# Fitting a nanobody to the helical face of HPr

How does a binder cover a surface where charged, polar and nonpolar side chains lie side by side? This site on the phosphocarrier protein HPr from Halobacteria mixes all three, and any charged group that gives up its water needs a suitable partner in exchange. All structures and binding outcomes here are predictions, with no affinity measurements behind them.

Target sequence: MERIVEVVPDAGLHARPASQLVQAANRFDSEITVGRAGGGDAVGANSMLAVTGLSIEHGESVRITADGDDAEAALDELEALLTTPVEDEEEDSE

Starting nanobody: QVQLVESGGGLVQPGRSLRLSCAASGYSRTILSEAWYRQAPGKQRELVASIFTRGYIKYADSVKGRFTISRDNGKNTVYLQMNSLKPEDTAVYYCNVLYGEYWGQGTQVTVSS

The two are predicted to dock like this:
Amino acid sequence: MERIVEVVPDAGLHARPASQLVQAANRFDSEITVGRAGGGDAVGANSMLAVTGLSIEHGESVRITADGDDAEAALDELEALLTTPVEDEEEDSE
Amino acid sequence: QVQLVESGGGLVQPGRSLRLSCAASGYSRTILSEAWYRQAPGKQRELVASIFTRGYIKYADSVKGRFTISRDNGKNTVYLQMNSLKPEDTAVYYCNVLYGEYWGQGTQVTVSS
């Protein structure tokens, strides 16, 4: 099962968006991969180093694959993470 | 800045129930995913229950059928209903949001005769 998703967070697949994706992937039983939508090597979504090594930026599209009993739920969650802006900006000053 | 406040822990006898709450504040967007973890003395923190963005829920095997996670998006609050408590459920329970980005300070649950 697979899905094509445009990356919305300004940081792309780096920093917090990448960390959130990796942590989410680890909560599902399915085998999950992520790669550029245009092709090339896909990497395991459970590796922060591998995911950030893709160098995928805001506005690029990725292919997410999931294989397992919870694959649809996994794709739904990862799509939601990648299409939701991450609030990194600190508005409070203390 | 995001703050998480856990409540509802305490000392109870085996077989009883507790309901934990985790209220989030300081976050301007809908919280996508919430989870409860627990840590017993001398053990590593373990995932107990997760609720995902679209409402999909997963539980650790040791708590299936006894614990229920839920949330109230209107109040940015997640709950853990713990029924049929056992001594092995004794731990500090932590809520977690945004996949490990924010953690509460924990609430103690002690189940003892």
């Amino acid at each position: 099962m697979e899905r094509i998703v445009e990356v919305v967070p300004d940081a792309g697949l780096h920093a917090r968006p990448a960390s959130q994706l990796v942590q989410a992937a680890n909560r599902f039983d399915s085998e999950i991969t992520v790669g550029r939508a245009g092709g090339g090597d896909a990497v395991g979504a459970n590796s922060m180093l591998a995911v950030t090594g893709l160098s995928i930026e805001h506005g690029e599209s990725v292919r997410i694959t999931a294989d397992g009993d919870d694959a649809e739920a996994a794709l739904d969650e990862l799509e939601a993470l990648l299409t939701t802006p991450v609030e990194d900006e600190e508005e409070d000053s203390e | 800045q995001v703050q998480l406040v856990e409540s509802g822990g305490g000392l109870v006898q085996p077989g009883r129930s507790l309901r934990l709450s985790c209220a989030a504040s300081g976050y301007s967007r809908t919280i996508l995913s919430e989870a409860w973890y627990r840590q017993a003395p001398g053990k590593q923190r373990e995932l107990v229950a997760s609720i995902f963005t679209r409402g999909y829920i997963k539980y650790a095997d040791s708590v299936k059928g006894r614990f229920t996670i839920s949330r109230d998006n209107g109040k940015n609050t997640v709950y853990l209903q713990m029924n049929s408590l056992k001594p092995e459920d004794t731990a500090v329970y932590y809520c977690n949001v945004l996949y490990g980005e924010y953690w509460g300070q924990g609430t103690q649950v002690t189940v003892s005769s």

Numbering runs sequentially along each chain, without an antibody scheme. Target residues are marked HPr; all others are the binder's. Each candidate is made from the reference, the best design so far, and replaces it only if predicted to bind better.

## CDR1 and the edge of CDR3

Problem 1. How does L32->F look for binding?

Solution. Unremarkable: predicted binding is unchanged. Neither side chain at this CDR1 position keeps a lasting contact with the target.

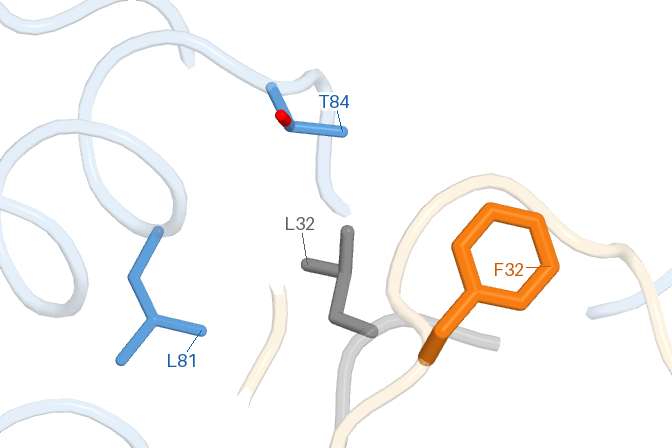
L32->F near HPr L81 and T84, with the old side chain gray, the new one orange and target residues blue. In every panel, a dashed line is a polar contact in that particular model; some don't hold up in repeat predictions, and the text doesn't count them.

Problem 2. Is it correct that R29->G + L98->N + E101->D outperforms the reference?

Solution. No; predicted performance is on par. In CDR3, the shorter D101 keeps the salt bridge to HPr R16 and the hydrogen bond to HPr Q20. G29 and N98 only graze the target.

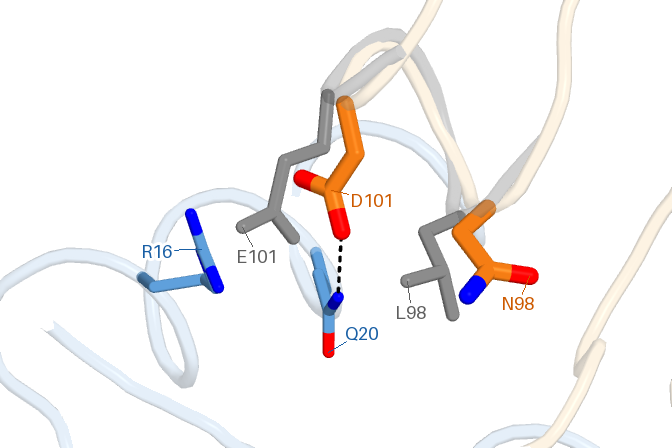
E101->D + L98->N beside HPr R16 and Q20.

Problem 3. True or false: S28->T + R29->S + E101->T boosts affinity.

Solution. True; predicted affinity rises, and this becomes the reference. In CDR1, T28 and the S29 backbone gain hydrogen bonds to HPr E87, while I31 settles against HPr A80. T101 gives up the salt bridge to HPr R16 but still hydrogen-bonds to HPr Q20. That charge pair appears dispensable, though no single mutation can take the credit.

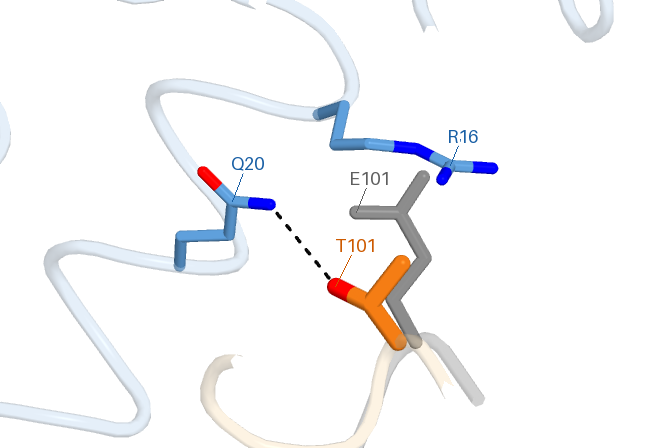
E101->T beside HPr R16 and Q20.

## The aromatic residues of CDR2 and CDR3

Problem 4. Would F52->Y bind more weakly than the reference, or more strongly?

Solution. Far more weakly, by prediction. Either CDR2 ring lies against HPr R27, F28 and E77, so its own contacts do not explain the drop. A few contacts vanish elsewhere, perhaps because the added hydroxyl fits poorly.

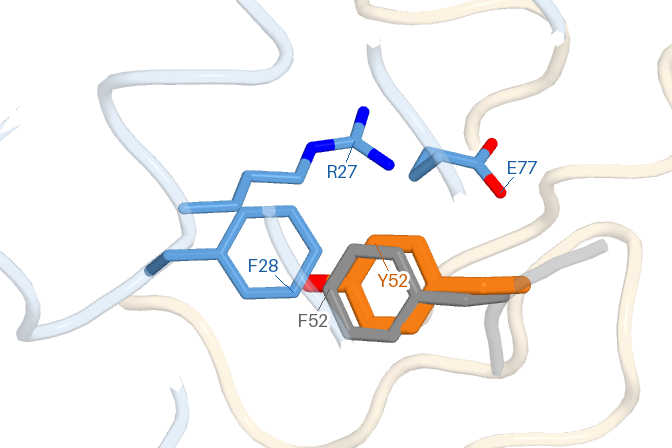
F52->Y beside HPr R27, F28 and E77.

Problem 5. Would one anticipate F52->Y + L98->S + Y99->F to bind less well?

Solution. Yes, weaker binding is predicted. Y52 loses its packing with HPr R27, S98 only brushes HPr Q20, and F99 lacks the hydroxyl that bonded to HPr E77. I31 also loses its packing.

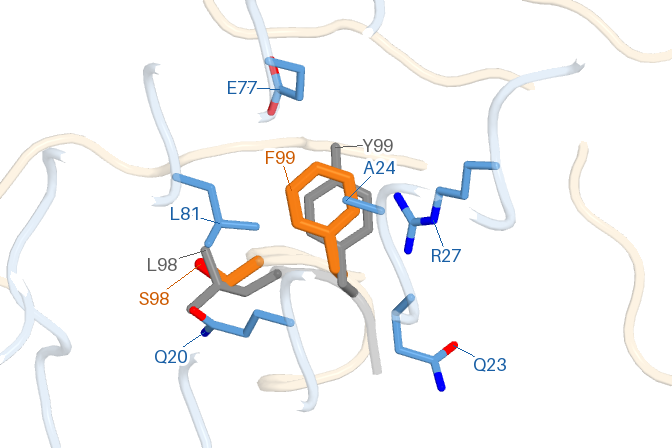
Y99->F + L98->S among HPr Q20, R27, E77 and L81.

Problem 6. How does S33->G + F52->I + Y56->I look for binding?

Solution. Very poor; predicted binding deteriorates sharply, and no reliable complex emerges. Both CDR2 rings previously covered HPr F28, and branched isoleucines may be poor substitutes for their flat faces.

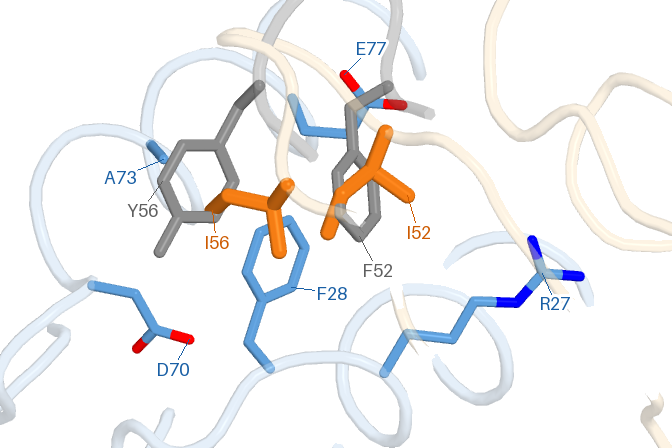
F52->I + Y56->I near HPr R27, F28, D70, A73 and E77.

Problem 7. Is it correct that Y99->F alone outperforms the reference?

Solution. No; it is predicted to underperform. The CDR3 ring keeps most neighbors but loses its hydrogen bond to HPr E77 and its packing with HPr Q20, which plausibly explains the cost.

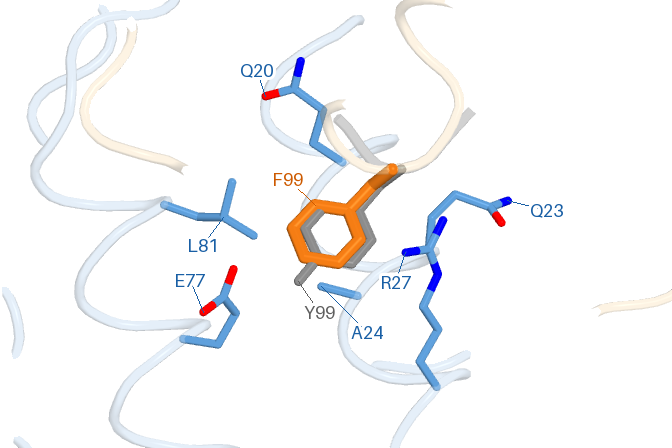
Y99->F among HPr Q20, Q23, A24, R27, E77 and L81.

Problem 8. True or false: S33->D + R54->Y + Y99->F boosts affinity.

Solution. True; computed affinity goes up, and all three mutations carry forward. D33 in CDR1 gains a salt bridge to HPr R27, despite lying near the like-charged HPr E77, while framework Y37 loses its bond to that arginine. Y54 extends CDR2 packing from HPr D76 to HPr A80. Since Y99->F alone is unfavorable, its companions probably compensate.

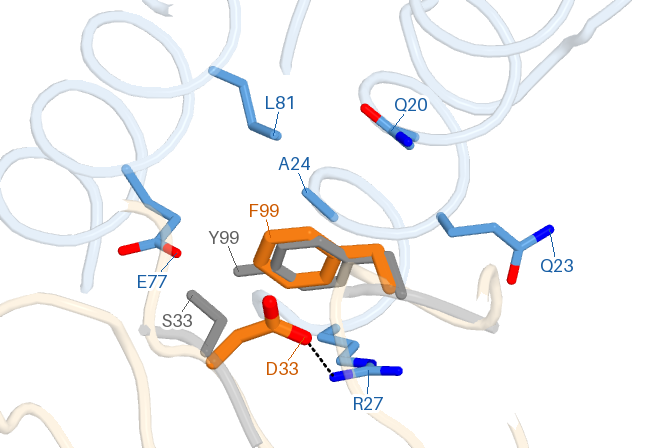
Y99->F + S33->D among HPr Q20, R27, E77 and L81.

Problem 9. Would Y54->S + L98->N + F99->G bind more weakly or more strongly?

Solution. Much more weakly, the prediction says, and the pose shifts. F99 spans HPr Q20, Q23, A24, R27, E77 and L81, whereas glycine merely skims HPr Q23. Positions 54 and 98 also surrender packing, so lost surface coverage is the likely cause.

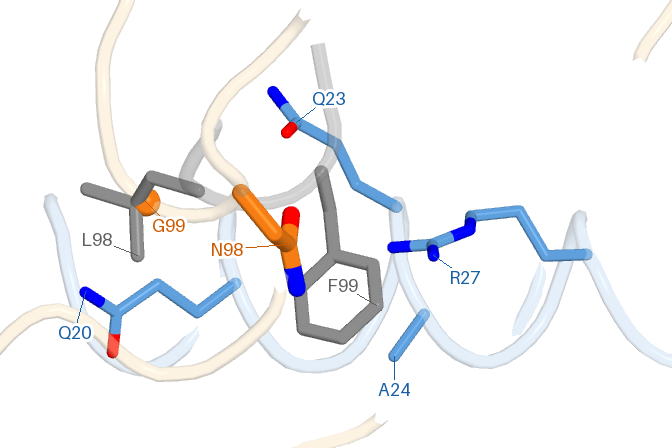
F99->G + L98->N near HPr Q20, Q23, A24 and R27, with the old binder overlaid on the new pose.

Problem 10. Would one anticipate Y56->H + N96->L + Y102->F to bind less well?

Solution. Yes, far weaker binding is expected. The smaller H56 keeps HPr A73 but loses HPr F28 and D70. Leucine cannot reproduce the hydrogen bond from N96 to HPr R27, and position 102 remains peripheral.

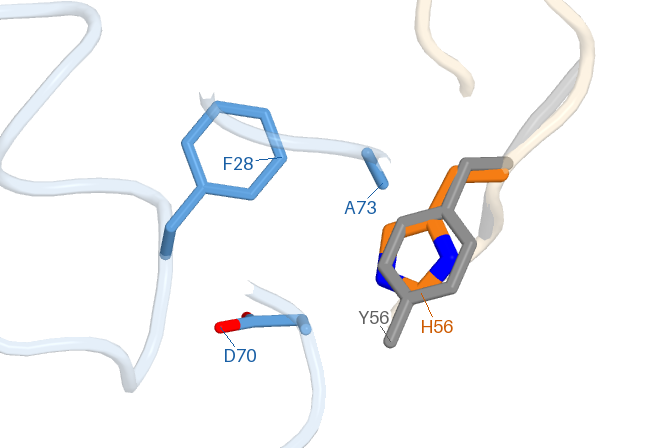
Y56->H beside HPr F28, D70 and A73.

## The flanks of CDR1 and CDR3

Problem 11. How does S29->G look for binding?

Solution. Very poor; modelled binding falls steeply. S29 hardly reaches HPr T84, yet replacing it removes I31's packing against HPr A80, L81 and T84. Serine may help shape CDR1. Glycine is tolerated in candidate 2, but there it replaces arginine, with no serine to lose.

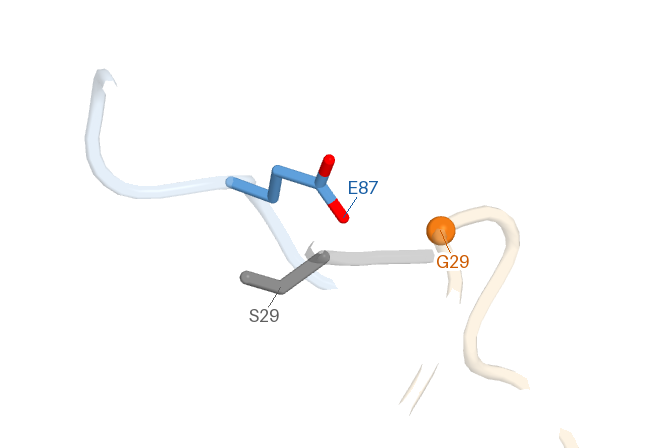
S29->G near HPr E87, with the old binder overlaid on the new pose.

Problem 12. Is it correct that L98->Y + G100->P + Y102->H outperforms the reference?

Solution. No; it is predicted to underperform badly, and its placement is uncertain. In the reference, L98 rests on HPr Q20 and G100 grazes HPr R27. A larger ring and a rigid proline might distort CDR3 around F99.

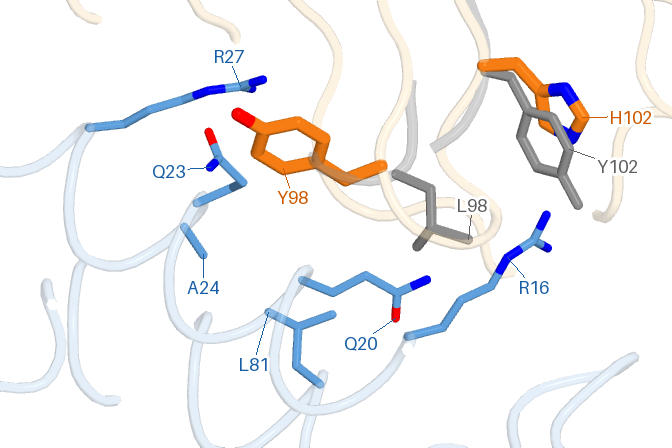
L98->Y + Y102->H near HPr R16, Q20 and Q23, overlaid on the reference pose.

Problem 13. True or false: Y54->D + L98->F + G100->R boosts affinity.

Solution. False; predicted affinity plunges, with no dependable binding geometry. Judging from the reference, D54 would face HPr D76 and R100 would approach HPr R27, suggesting repulsion at both places.

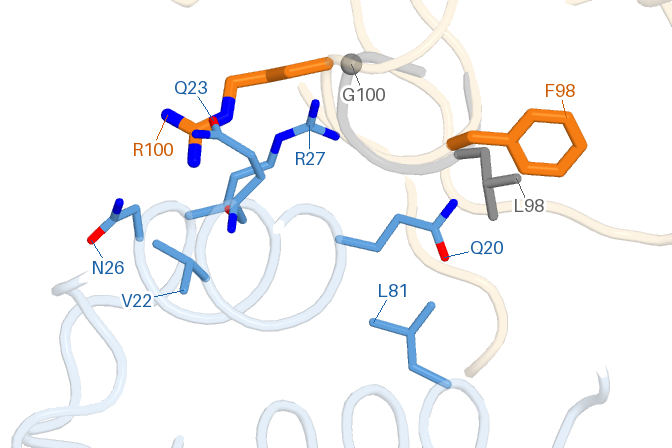
L98->F + G100->R near HPr Q20, Q23 and R27, overlaid on the reference pose.

Problem 14. Would G100->N bind more weakly or more strongly?

Solution. More strongly, by prediction, making this the new reference. Where glycine offers almost nothing, asparagine packs against HPr Q23 and hydrogen-bonds to HPr Q23 and R27. A neutral amide, able to both donate and accept, seems well suited to this polar pair.

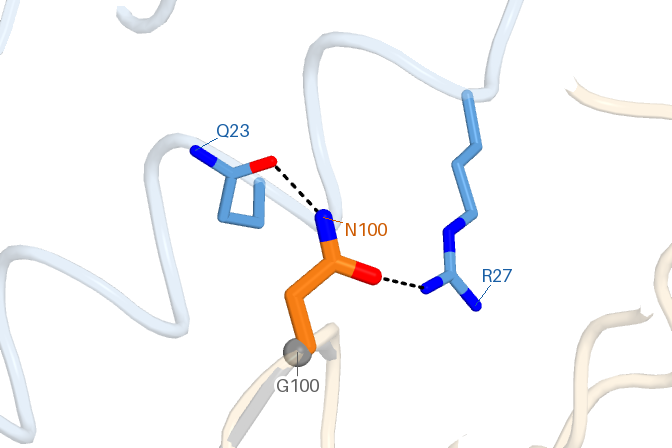
G100->N beside HPr Q23 and R27.

Problem 15. Would one anticipate S29->Y + T101->A + Y102->R to bind less well?

Solution. Yes, much weaker binding is expected. Without a trustworthy pose, the reasons are tentative: alanine lacks T101's hydroxyl for bonding to HPr Q20, arginine brings positive charge near HPr R16, and CDR1 loses S29.

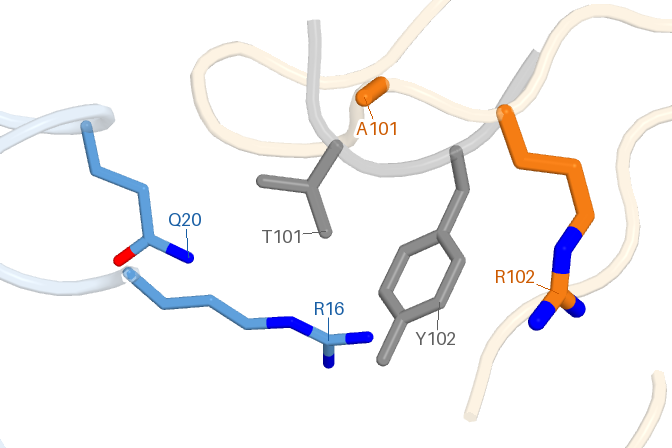
T101->A + Y102->R near HPr R16 and Q20, overlaid on the reference pose.

## Across CDR1 and CDR2

Problem 16. How does T28->N + F52->T + Y54->N look for binding?

Solution. Very poor; computed binding deteriorates greatly. T52 no longer packs against HPr R27, N54 only skims HPr D76 and E77, and K58 loses its salt bridge to HPr D70. Position 28 stays marginal, so the two missing rings are the likelier cause.

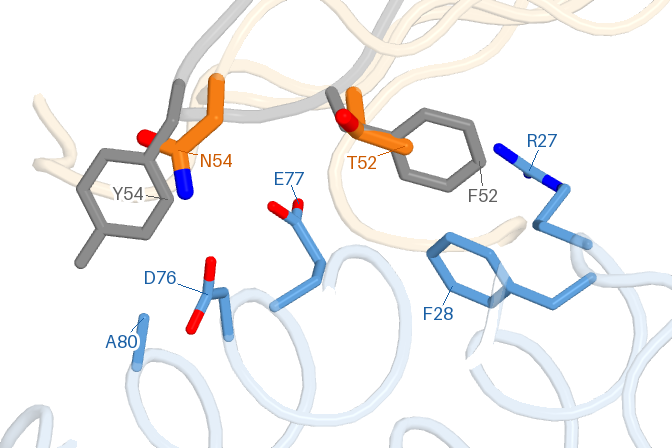
F52->T + Y54->N beside HPr R27, F28, D76, E77 and A80.

Problem 17. Is it correct that S29->N + I31->M + S50->A outperforms the reference?

Solution. No; predicted performance is far lower, and no convincing arrangement appears. Flexible methionine may fit HPr A80, L81 and T84 less well than isoleucine. That effect cannot be separated from losing S29, or S50 with its faint contact to HPr R27.

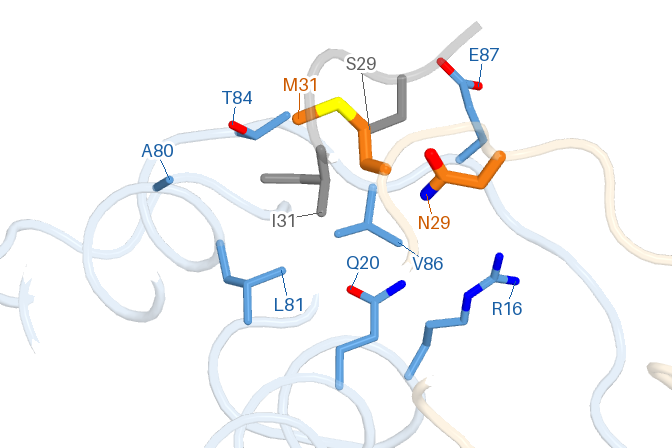
I31->M + S29->N near HPr A80, L81, T84 and E87.

## The whole interface

Candidate 14 is the best design, predicted to bind far better than the start. It carries S28->T + R29->S + S33->D + R54->Y + Y99->F + G100->N + E101->T.

Final sequence: QVQLVESGGGLVQPGRSLRLSCAASGYTSTILDEAWYRQAPGKQRELVASIFTYGYIKYADSVKGRFTISRDNGKNTVYLQMNSLKPEDTAVYYCNVLFNTYWGQGTQVTVSS

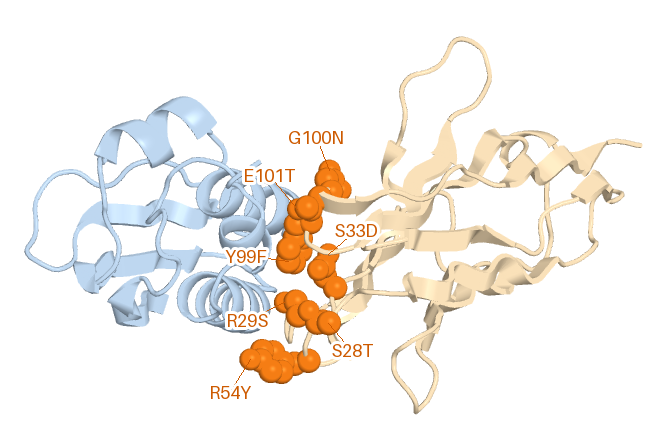
The final complex, with HPr pale blue, the binder pale orange and side chains that differ from the start as orange spheres.

The predictions favor surrounding HPr R27 with an acid at binder position 33, amides at 96 and 100, and rings at 52 and 99. Position 52 prefers phenylalanine. At 99, tyrosine wins the only direct comparison, although the final design carries phenylalanine.

Around this center, the favored design covers HPr D76 and A80 with Y54, and HPr F28, D70 and A73 with Y56. T53 hydrogen-bonds to HPr E77, K58 pairs with HPr D29 and D70, and L98 and T101 meet HPr Q20. Nonpolar I31, apparently supported by S29, covers HPr A80, L81 and T84.

The predictions disfavor a hydroxyl on the ring at 52 and replacing S29 with glycine. From combined mutations only, they also argue against shrinking the interface rings, placing proline at 100, or setting like charges against HPr R16, R27 or D76.